# Editing an antibody against an HPr family phosphocarrier protein

The target is an HPr family phosphocarrier protein from Coprococcus catus: MISAQVTIHTPHGLHLRPAGELAEEALKYRCRVSLAHGDKEISAKSLLGILSLCIRQDTEITVVCDGMDEQEALEGMVQFIEHL

The starting antibody Fv, with heavy chain (HC) and light chain (LC) each numbered sequentially, is: VH: DVQLQESGPSLVKPSQTLSLTCSVTGDSITRRSWSWIRKFPGNRLEYMGFVENNGKTDYNPSLKSRISITRDTSKNQYYLDLNSVTTEDTATYYCANRQGEYWGQGTLVTVSA VL: DIVLTQSPATLSVTPGNSVSLSCRASQSVRKFLHWYQQKSHESPRLLIKYASTLVSGIPSRFSGSGSGTDFTLSINSVETEDFGMYFCQQNLKKIPTFGGGTKLEIK

Predicted complex (target, then binder):
């Protein structure tokens, strides 16, 4: 299990379009990819899960990767989020 | 405009507990993860530990059970307690968010008899 | 522990010239390598995150490259305000480690 903190800078947070793009990126990896904020942790492979976090602009979230490709997944997810 | 300010004693005697406060303005401390980092004489940086936005903590193994990081969300402050200090704990102590985007000004703490 | 070795320890440069600072990791940190600047009597300032991503507000004369164990911070056309200490940091592990620093000073 490995994790990193990222800040969401998109003007309307993780709304439908960036949430969908993020879920598509997460699906490239075999390991479990989760997003955590506060007491909630949801699958980053689930569009509805991502939307349920209600993440606004300038919010810190934690990306959690757990599985065989966890380091590659975390690197890819972080790079993807940093360039949203 | 997130801003951090360290406060606490500048002089602590050996065997005592070093206690520092970080006051955060411009955001709620429950929205971010927060860290303590120190810089020794000779420019060596050491990451001491952090508290996550959910209140969970993790610490540098080199500090073993001497370190505690806590927070008070009602005061928007988080704290460092370092027990059983020695002269080797003399350093400038910084508070920062875990991503390293915002730092306090640093406070020099000298451990001396 | 992941050890980060920075070289050179001191780098003297005439303003206007370009420089490269090296950071080597004792084991692969992939892209989980960040660069900080610290001027005298100031707090560290994050310059580059994830090896090559320039932080918002940092001048474009700063750039980072590398992956795995070998990393470079480049400063194109050094300005007088750039003199100070430069540290690399890895956060592949939960508790990050820092390099020993490179002092950039006027020649």

All structures and outcomes here are computed predictions, and real binding may differ.

## HC R31K and LC K31I

HC Arg31 hydrogen-bonds to the backbone of target Asp58, and LC Lys31 rests against target Glu75. By the model's reckoning, this candidate binds about as well as the parent, the best design so far, which stays in place.

HC Lys31 makes a backbone-to-backbone hydrogen bond with target Glu60, and LC Ile31 covers target Glu75 and Gln79. HC Asn53 gains hydrogen bonds while LC Arg30 and Phe32 lose packing, so the changes may cancel.

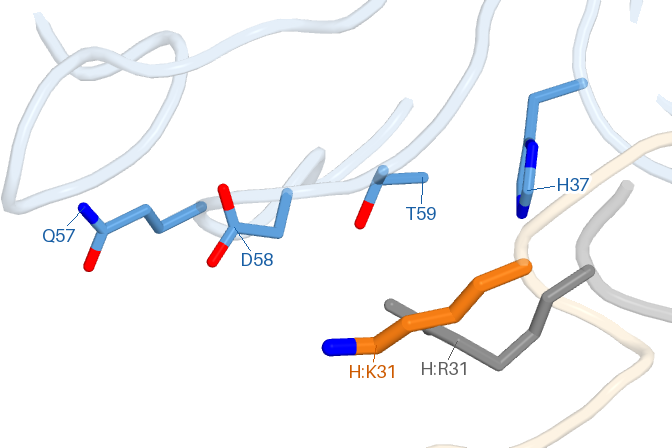
HC R31K near target Gln57, Asp58 and Thr59, with the old side chain gray, the new one orange and target residues blue. Only one of the repeated predictions is pictured each time, with dashes for its possible hydrogen bonds; the discussion ignores those that don't recur across predictions.

## LC N91L and L92Y

LC Asn91 has no lasting contact, while LC Leu92 sits against target Ile2 and Gln71. Set against the parent, the candidate has inferior predicted binding and is dropped.

LC Leu91 also makes no stable contact. LC Tyr92 hydrogen-bonds to target Gln71 but leaves Ile2, perhaps a poor trade for nonpolar packing.

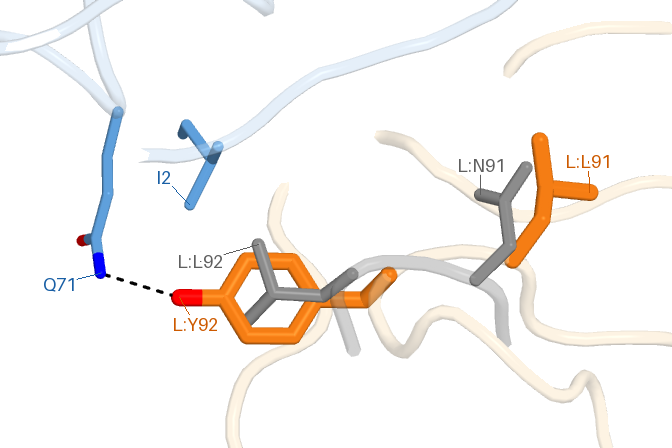
LC N91L and L92Y near target Ile2 and Gln71.

## HC S33R and N54H

HC Ser33 hydrogen-bonds to target Glu60 through both backbone and side chain; HC Asn54 grazes target Gly38 and Asp39. This candidate greatly underperforms the parent in modelled binding.

The model finds no reliable placement for the antibody. Arginine might seem a natural partner for glutamate, but it may not fit where serine does.

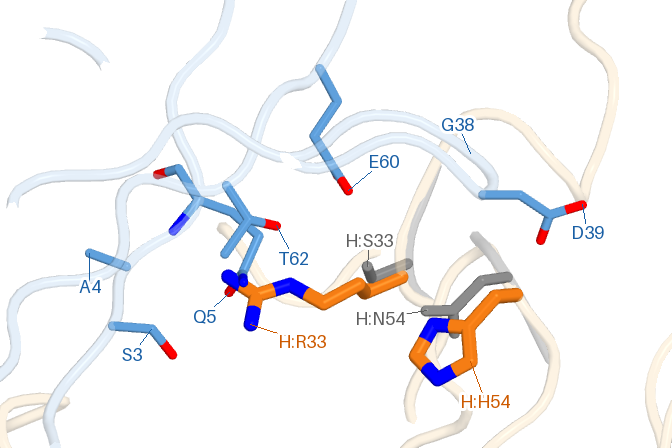
HC S33R and N54H overlaid on the parent's pose, near target Gly38, Asp39 and Glu60.

## HC R98Q and LC Y50I

HC Arg98 lies against target Gln5 and hydrogen-bonds to it, and LC Tyr50 covers target Val78 and Glu82. Together, the edits are predicted to impair binding.

HC Gln98 preserves the contacts with target Gln5. LC Ile50 keeps target Val78 but exchanges Glu82 for Gln79, so losing the ring's broad surface is a plausible cost.

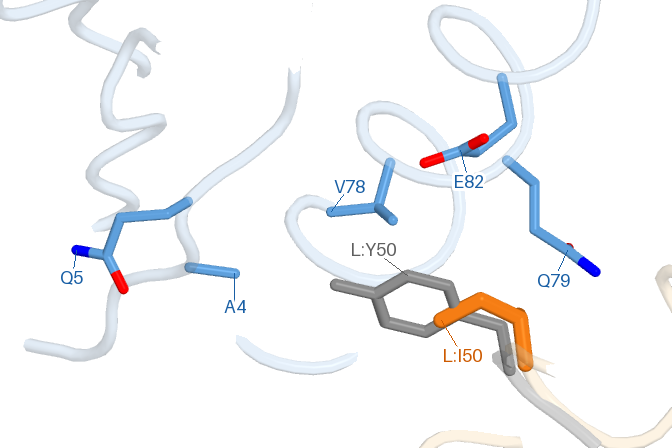
LC Y50I near target Val78, Gln79 and Glu82.

## HC S33K and N53K

HC Ser33 holds target Glu60, and HC Asn53 lightly touches target His37, Gly38 and Glu60. The model rates this candidate a far weaker binder than the parent.

Again, no trustworthy pose emerges. Both long, positive replacements for HC Ser33 fare badly, suggesting that fit outweighs charge here, though each came with another edit.

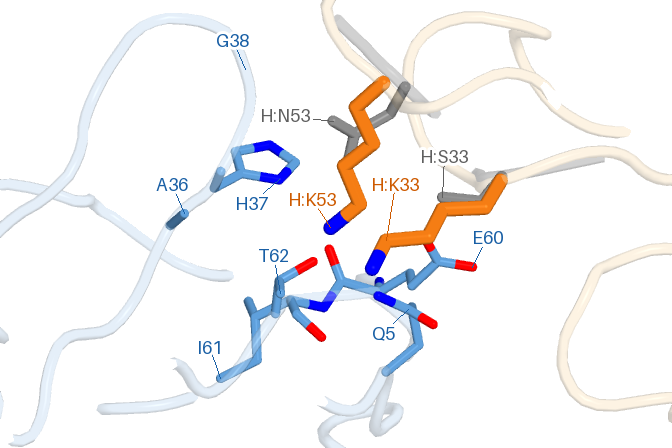
HC S33K and N53K overlaid on the parent's pose, near target His37, Gly38 and Glu60.

## LC R30N and K31R

LC Arg30 lies along Gln71, Glu72 and Glu75 of a target helix and forms a salt bridge with Glu75, which LC Lys31 also touches. The candidate's computed binding is far inferior to the parent's.

LC Arg31 takes over the salt bridge, but LC Asn30 only brushes the helix. Keeping the charge pair apparently cannot make up for lost packing.

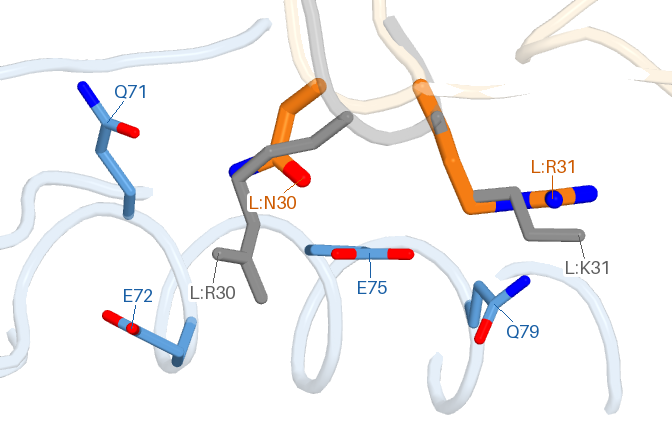
LC R30N and K31R near target Gln71, Glu72 and Glu75.

## LC R30S and L92D

LC Arg30 and Leu92 both touch target Gln71, with the arginine also reaching target Glu72 and Glu75 and the leucine target Ile2. This candidate falls far short of the parent in predicted binding.

The antibody docks differently: LC Ser30 has no stable contact, and LC Asp92 forms a salt bridge with target Arg32. Lost packing and a negative charge near the acidic helix could both disfavor the original pose.

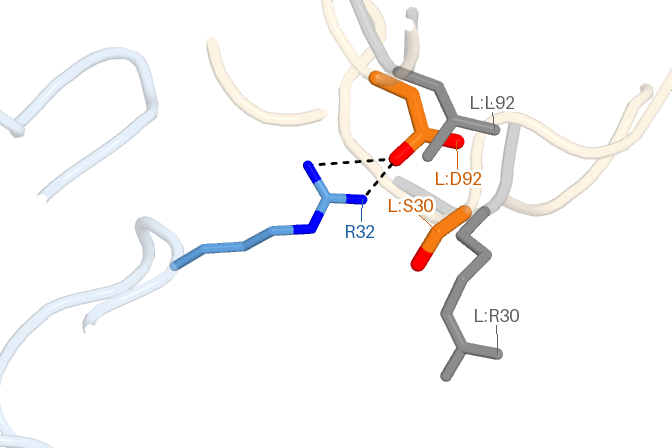
LC R30S and L92D near target Arg32, with the parent overlaid on the new pose.

## LC Y50D and L92D

LC Tyr50 rests on target Val78 and Glu82, and LC Leu92 on target Ile2 and Gln71. These edits are expected to impair binding severely.

The model cannot settle on a pose. Aspartate offers little nonpolar surface, and at LC position 50 it would probably repel target Glu82.

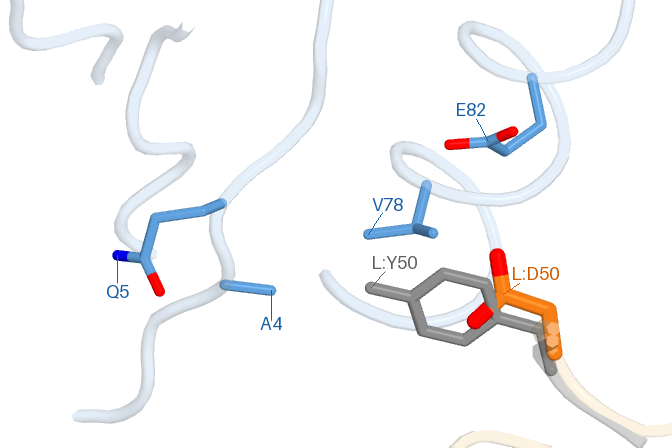
LC Y50D overlaid on the parent's pose, near target Val78 and Glu82.

## LC R30L and K31I

LC Arg30 spans target Gln71, Glu72 and Glu75, pairing with the charge of Glu75, and LC Lys31 leans on that same glutamate. By the model's reckoning, this candidate is a stronger binder and becomes the parent.

The salt bridge is gone, yet LC Leu30 contacts target Gln71 and Glu75, and LC Ile31 contacts target Glu75 and Gln79. Glutamate and glutamine have nonpolar stems, which likely suit these branched side chains. HC Arg31 also gains hydrogen bonds to target Gln57, Thr59 and Glu60. LC K31I appeared earlier in a tie, hinting that the leucine matters, but neither edit is tested alone.

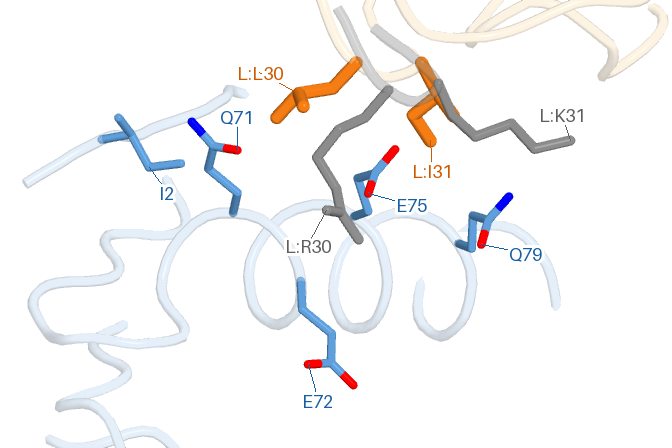
LC R30L and K31I near target Gln71, Glu75 and Gln79.

## LC L30N and L92K

In the new parent, LC Leu30 sits on target Gln71 and Glu75, while LC Leu92 only skims target Ser3 and Leu74. Predicted binding proves far inferior, and the parent stays.

LC Asn30 hardly reaches the helix, LC Lys92 finds no partner, and HC Asn53 loses hydrogen bonds to target His37 and Gly38. As before, asparagine seems unable to supply the packing that arginine or leucine provides.

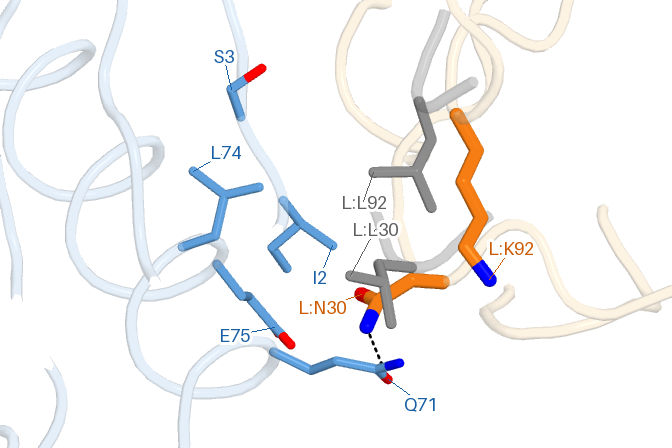
LC L30N and L92K near target Gln71, Leu74 and Glu75.

## HC R31K and T57A

HC Arg31 now hydrogen-bonds to target Gln57, Thr59 and Glu60, but also presses against the like-charged target Arg56. HC Thr57 has no lasting contact. This candidate outperforms the parent in modelled binding and replaces it.

HC Lys31 keeps the bonds to the backbone of target Gln57 and Glu60 without crowding Arg56, and HC Asn53 gains a bond to target Glu60. Reduced repulsion may help, which would fit the earlier tie with HC R31K, when the parent had no such crowding. HC Ala57 stays off the target, though it could act indirectly.

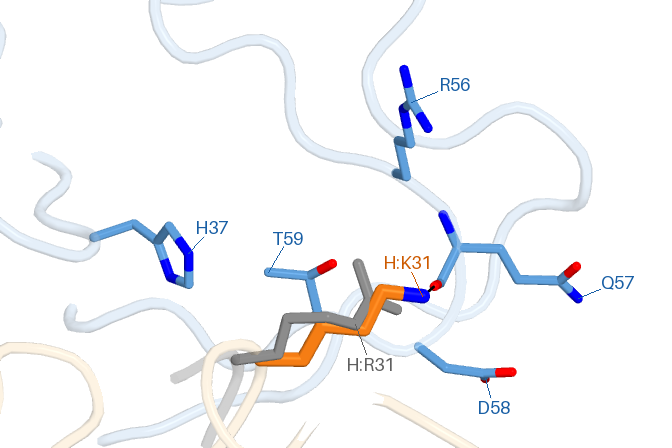
HC R31K near target Arg56, Gln57 and Thr59.

## LC K49S and Y50P

LC Lys49, a framework residue, forms a salt bridge with target Glu82. LC Tyr50 covers target Val78 and Glu82 and now hydrogen-bonds to the backbone of target Gln5. The edits are predicted to impair binding and are discarded.

LC Ser49 scarcely reaches target Glu82, and LC Pro50 retains only its packing there. The lost salt bridge, hydrogen bond and valine contact could each contribute.

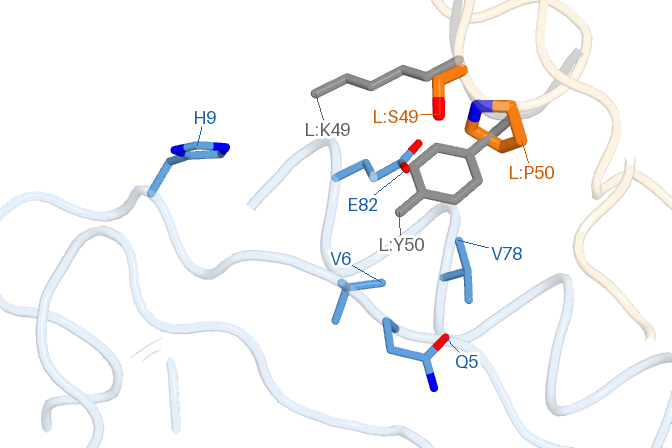
LC K49S and Y50P near target Gln5, Val78 and Glu82.

## HC K31R and LC F32Y

HC Lys31 bonds to the backbone of target Gln57 and Glu60, and LC Phe32 nestles against target Ala4, Leu74 and Val78. The model judges this candidate a much weaker binder than the parent.

No dependable pose is found. Earlier parents tolerated HC Arg31, so suspicion falls on LC Tyr32, whose hydroxyl may not suit this nonpolar patch.

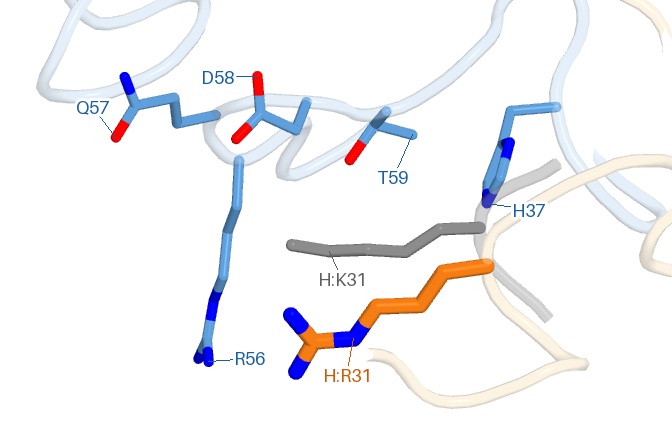
HC K31R overlaid on the parent's pose, near target Arg56, Gln57 and Thr59.

## LC I31A and F32L

LC Ile31 lies on target Glu75 and Gln79, with a backbone hydrogen bond to Glu75, and LC Phe32 covers target Ala4, Leu74 and Val78. Against the parent, computed binding is far inferior.

LC Ala31 keeps only the backbone bond, and LC Leu32 reaches only target Ala4. HC Asn53 also loses a bond to target Glu60. Both replacements are nonpolar, but probably too small to cover the helix.

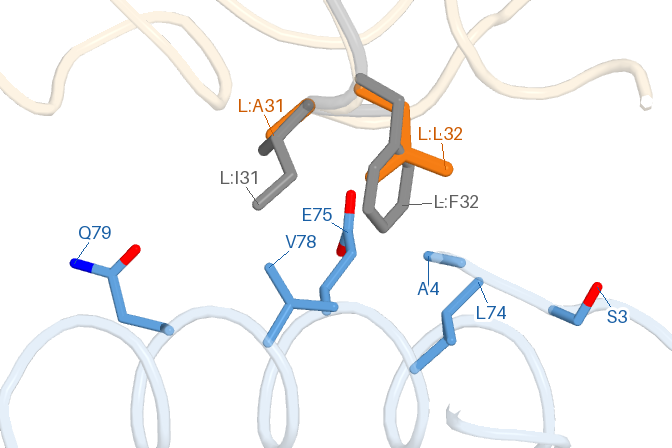
LC I31A and F32L near target Ala4, Leu74, Glu75, Val78 and Gln79.

## HC R98F and LC I31R

HC Arg98 hydrogen-bonds to target Gln5, and LC Ile31 rests on target Glu75 and Gln79. This candidate greatly underperforms the parent in predicted binding and is dropped.

The pose shifts, leaving neither new residue a stable contact and disturbing HC Asn53 and LC Lys49. Phenylalanine's side chain cannot hydrogen-bond to target Gln5, and arginine may fit the helix less snugly than isoleucine.

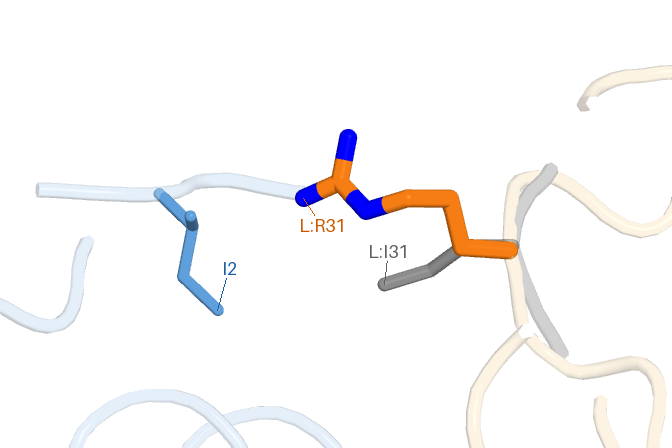
LC I31R near target Ile2, with the parent overlaid on the new pose.

## The resulting design

The best design carries HC R31K and T57A with LC R30L and K31I. It has a confidently modelled interface and is predicted to bind far better than the start.

Its sequence is: VH: DVQLQESGPSLVKPSQTLSLTCSVTGDSITKRSWSWIRKFPGNRLEYMGFVENNGKADYNPSLKSRISITRDTSKNQYYLDLNSVTTEDTATYYCANRQGEYWGQGTLVTVSA VL: DIVLTQSPATLSVTPGNSVSLSCRASQSVLIFLHWYQQKSHESPRLLIKYASTLVSGIPSRFSGSGSGTDFTLSINSVETEDFGMYFCQQNLKKIPTFGGGTKLEIK

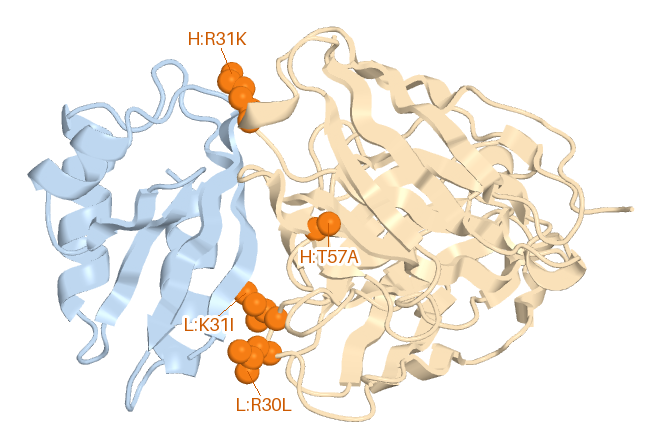
The final complex, with the target pale blue, the binder pale orange and side chains that differ from the start as orange spheres.

## What this target wants

Along the target's helix, the predictions favor substantial nonpolar side chains: LC Leu30 and Ile31 over target Gln71, Glu75 and Gln79, and LC Phe32 against target Ala4, Leu74 and Val78. LC Tyr50 extends that cover, and LC Lys49 pairs with target Glu82.

On the target's strands and adjoining loops, they favor hydrogen bonding. HC Lys31, Arg32, Ser33 and Asn53 surround target Asp58 and Glu60, while HC Arg98 and Gln99 engage target Gln5 and Thr7.

Because every edit came with another, the cautions are inferences. The predictions disfavor long positive residues at HC 33, small polar ones at LC 30, tyrosine or leucine at LC 32, and giving up LC Tyr50 or Leu92, especially for aspartate. Although the site is acidic, they seem to reward close fit more than added positive charge.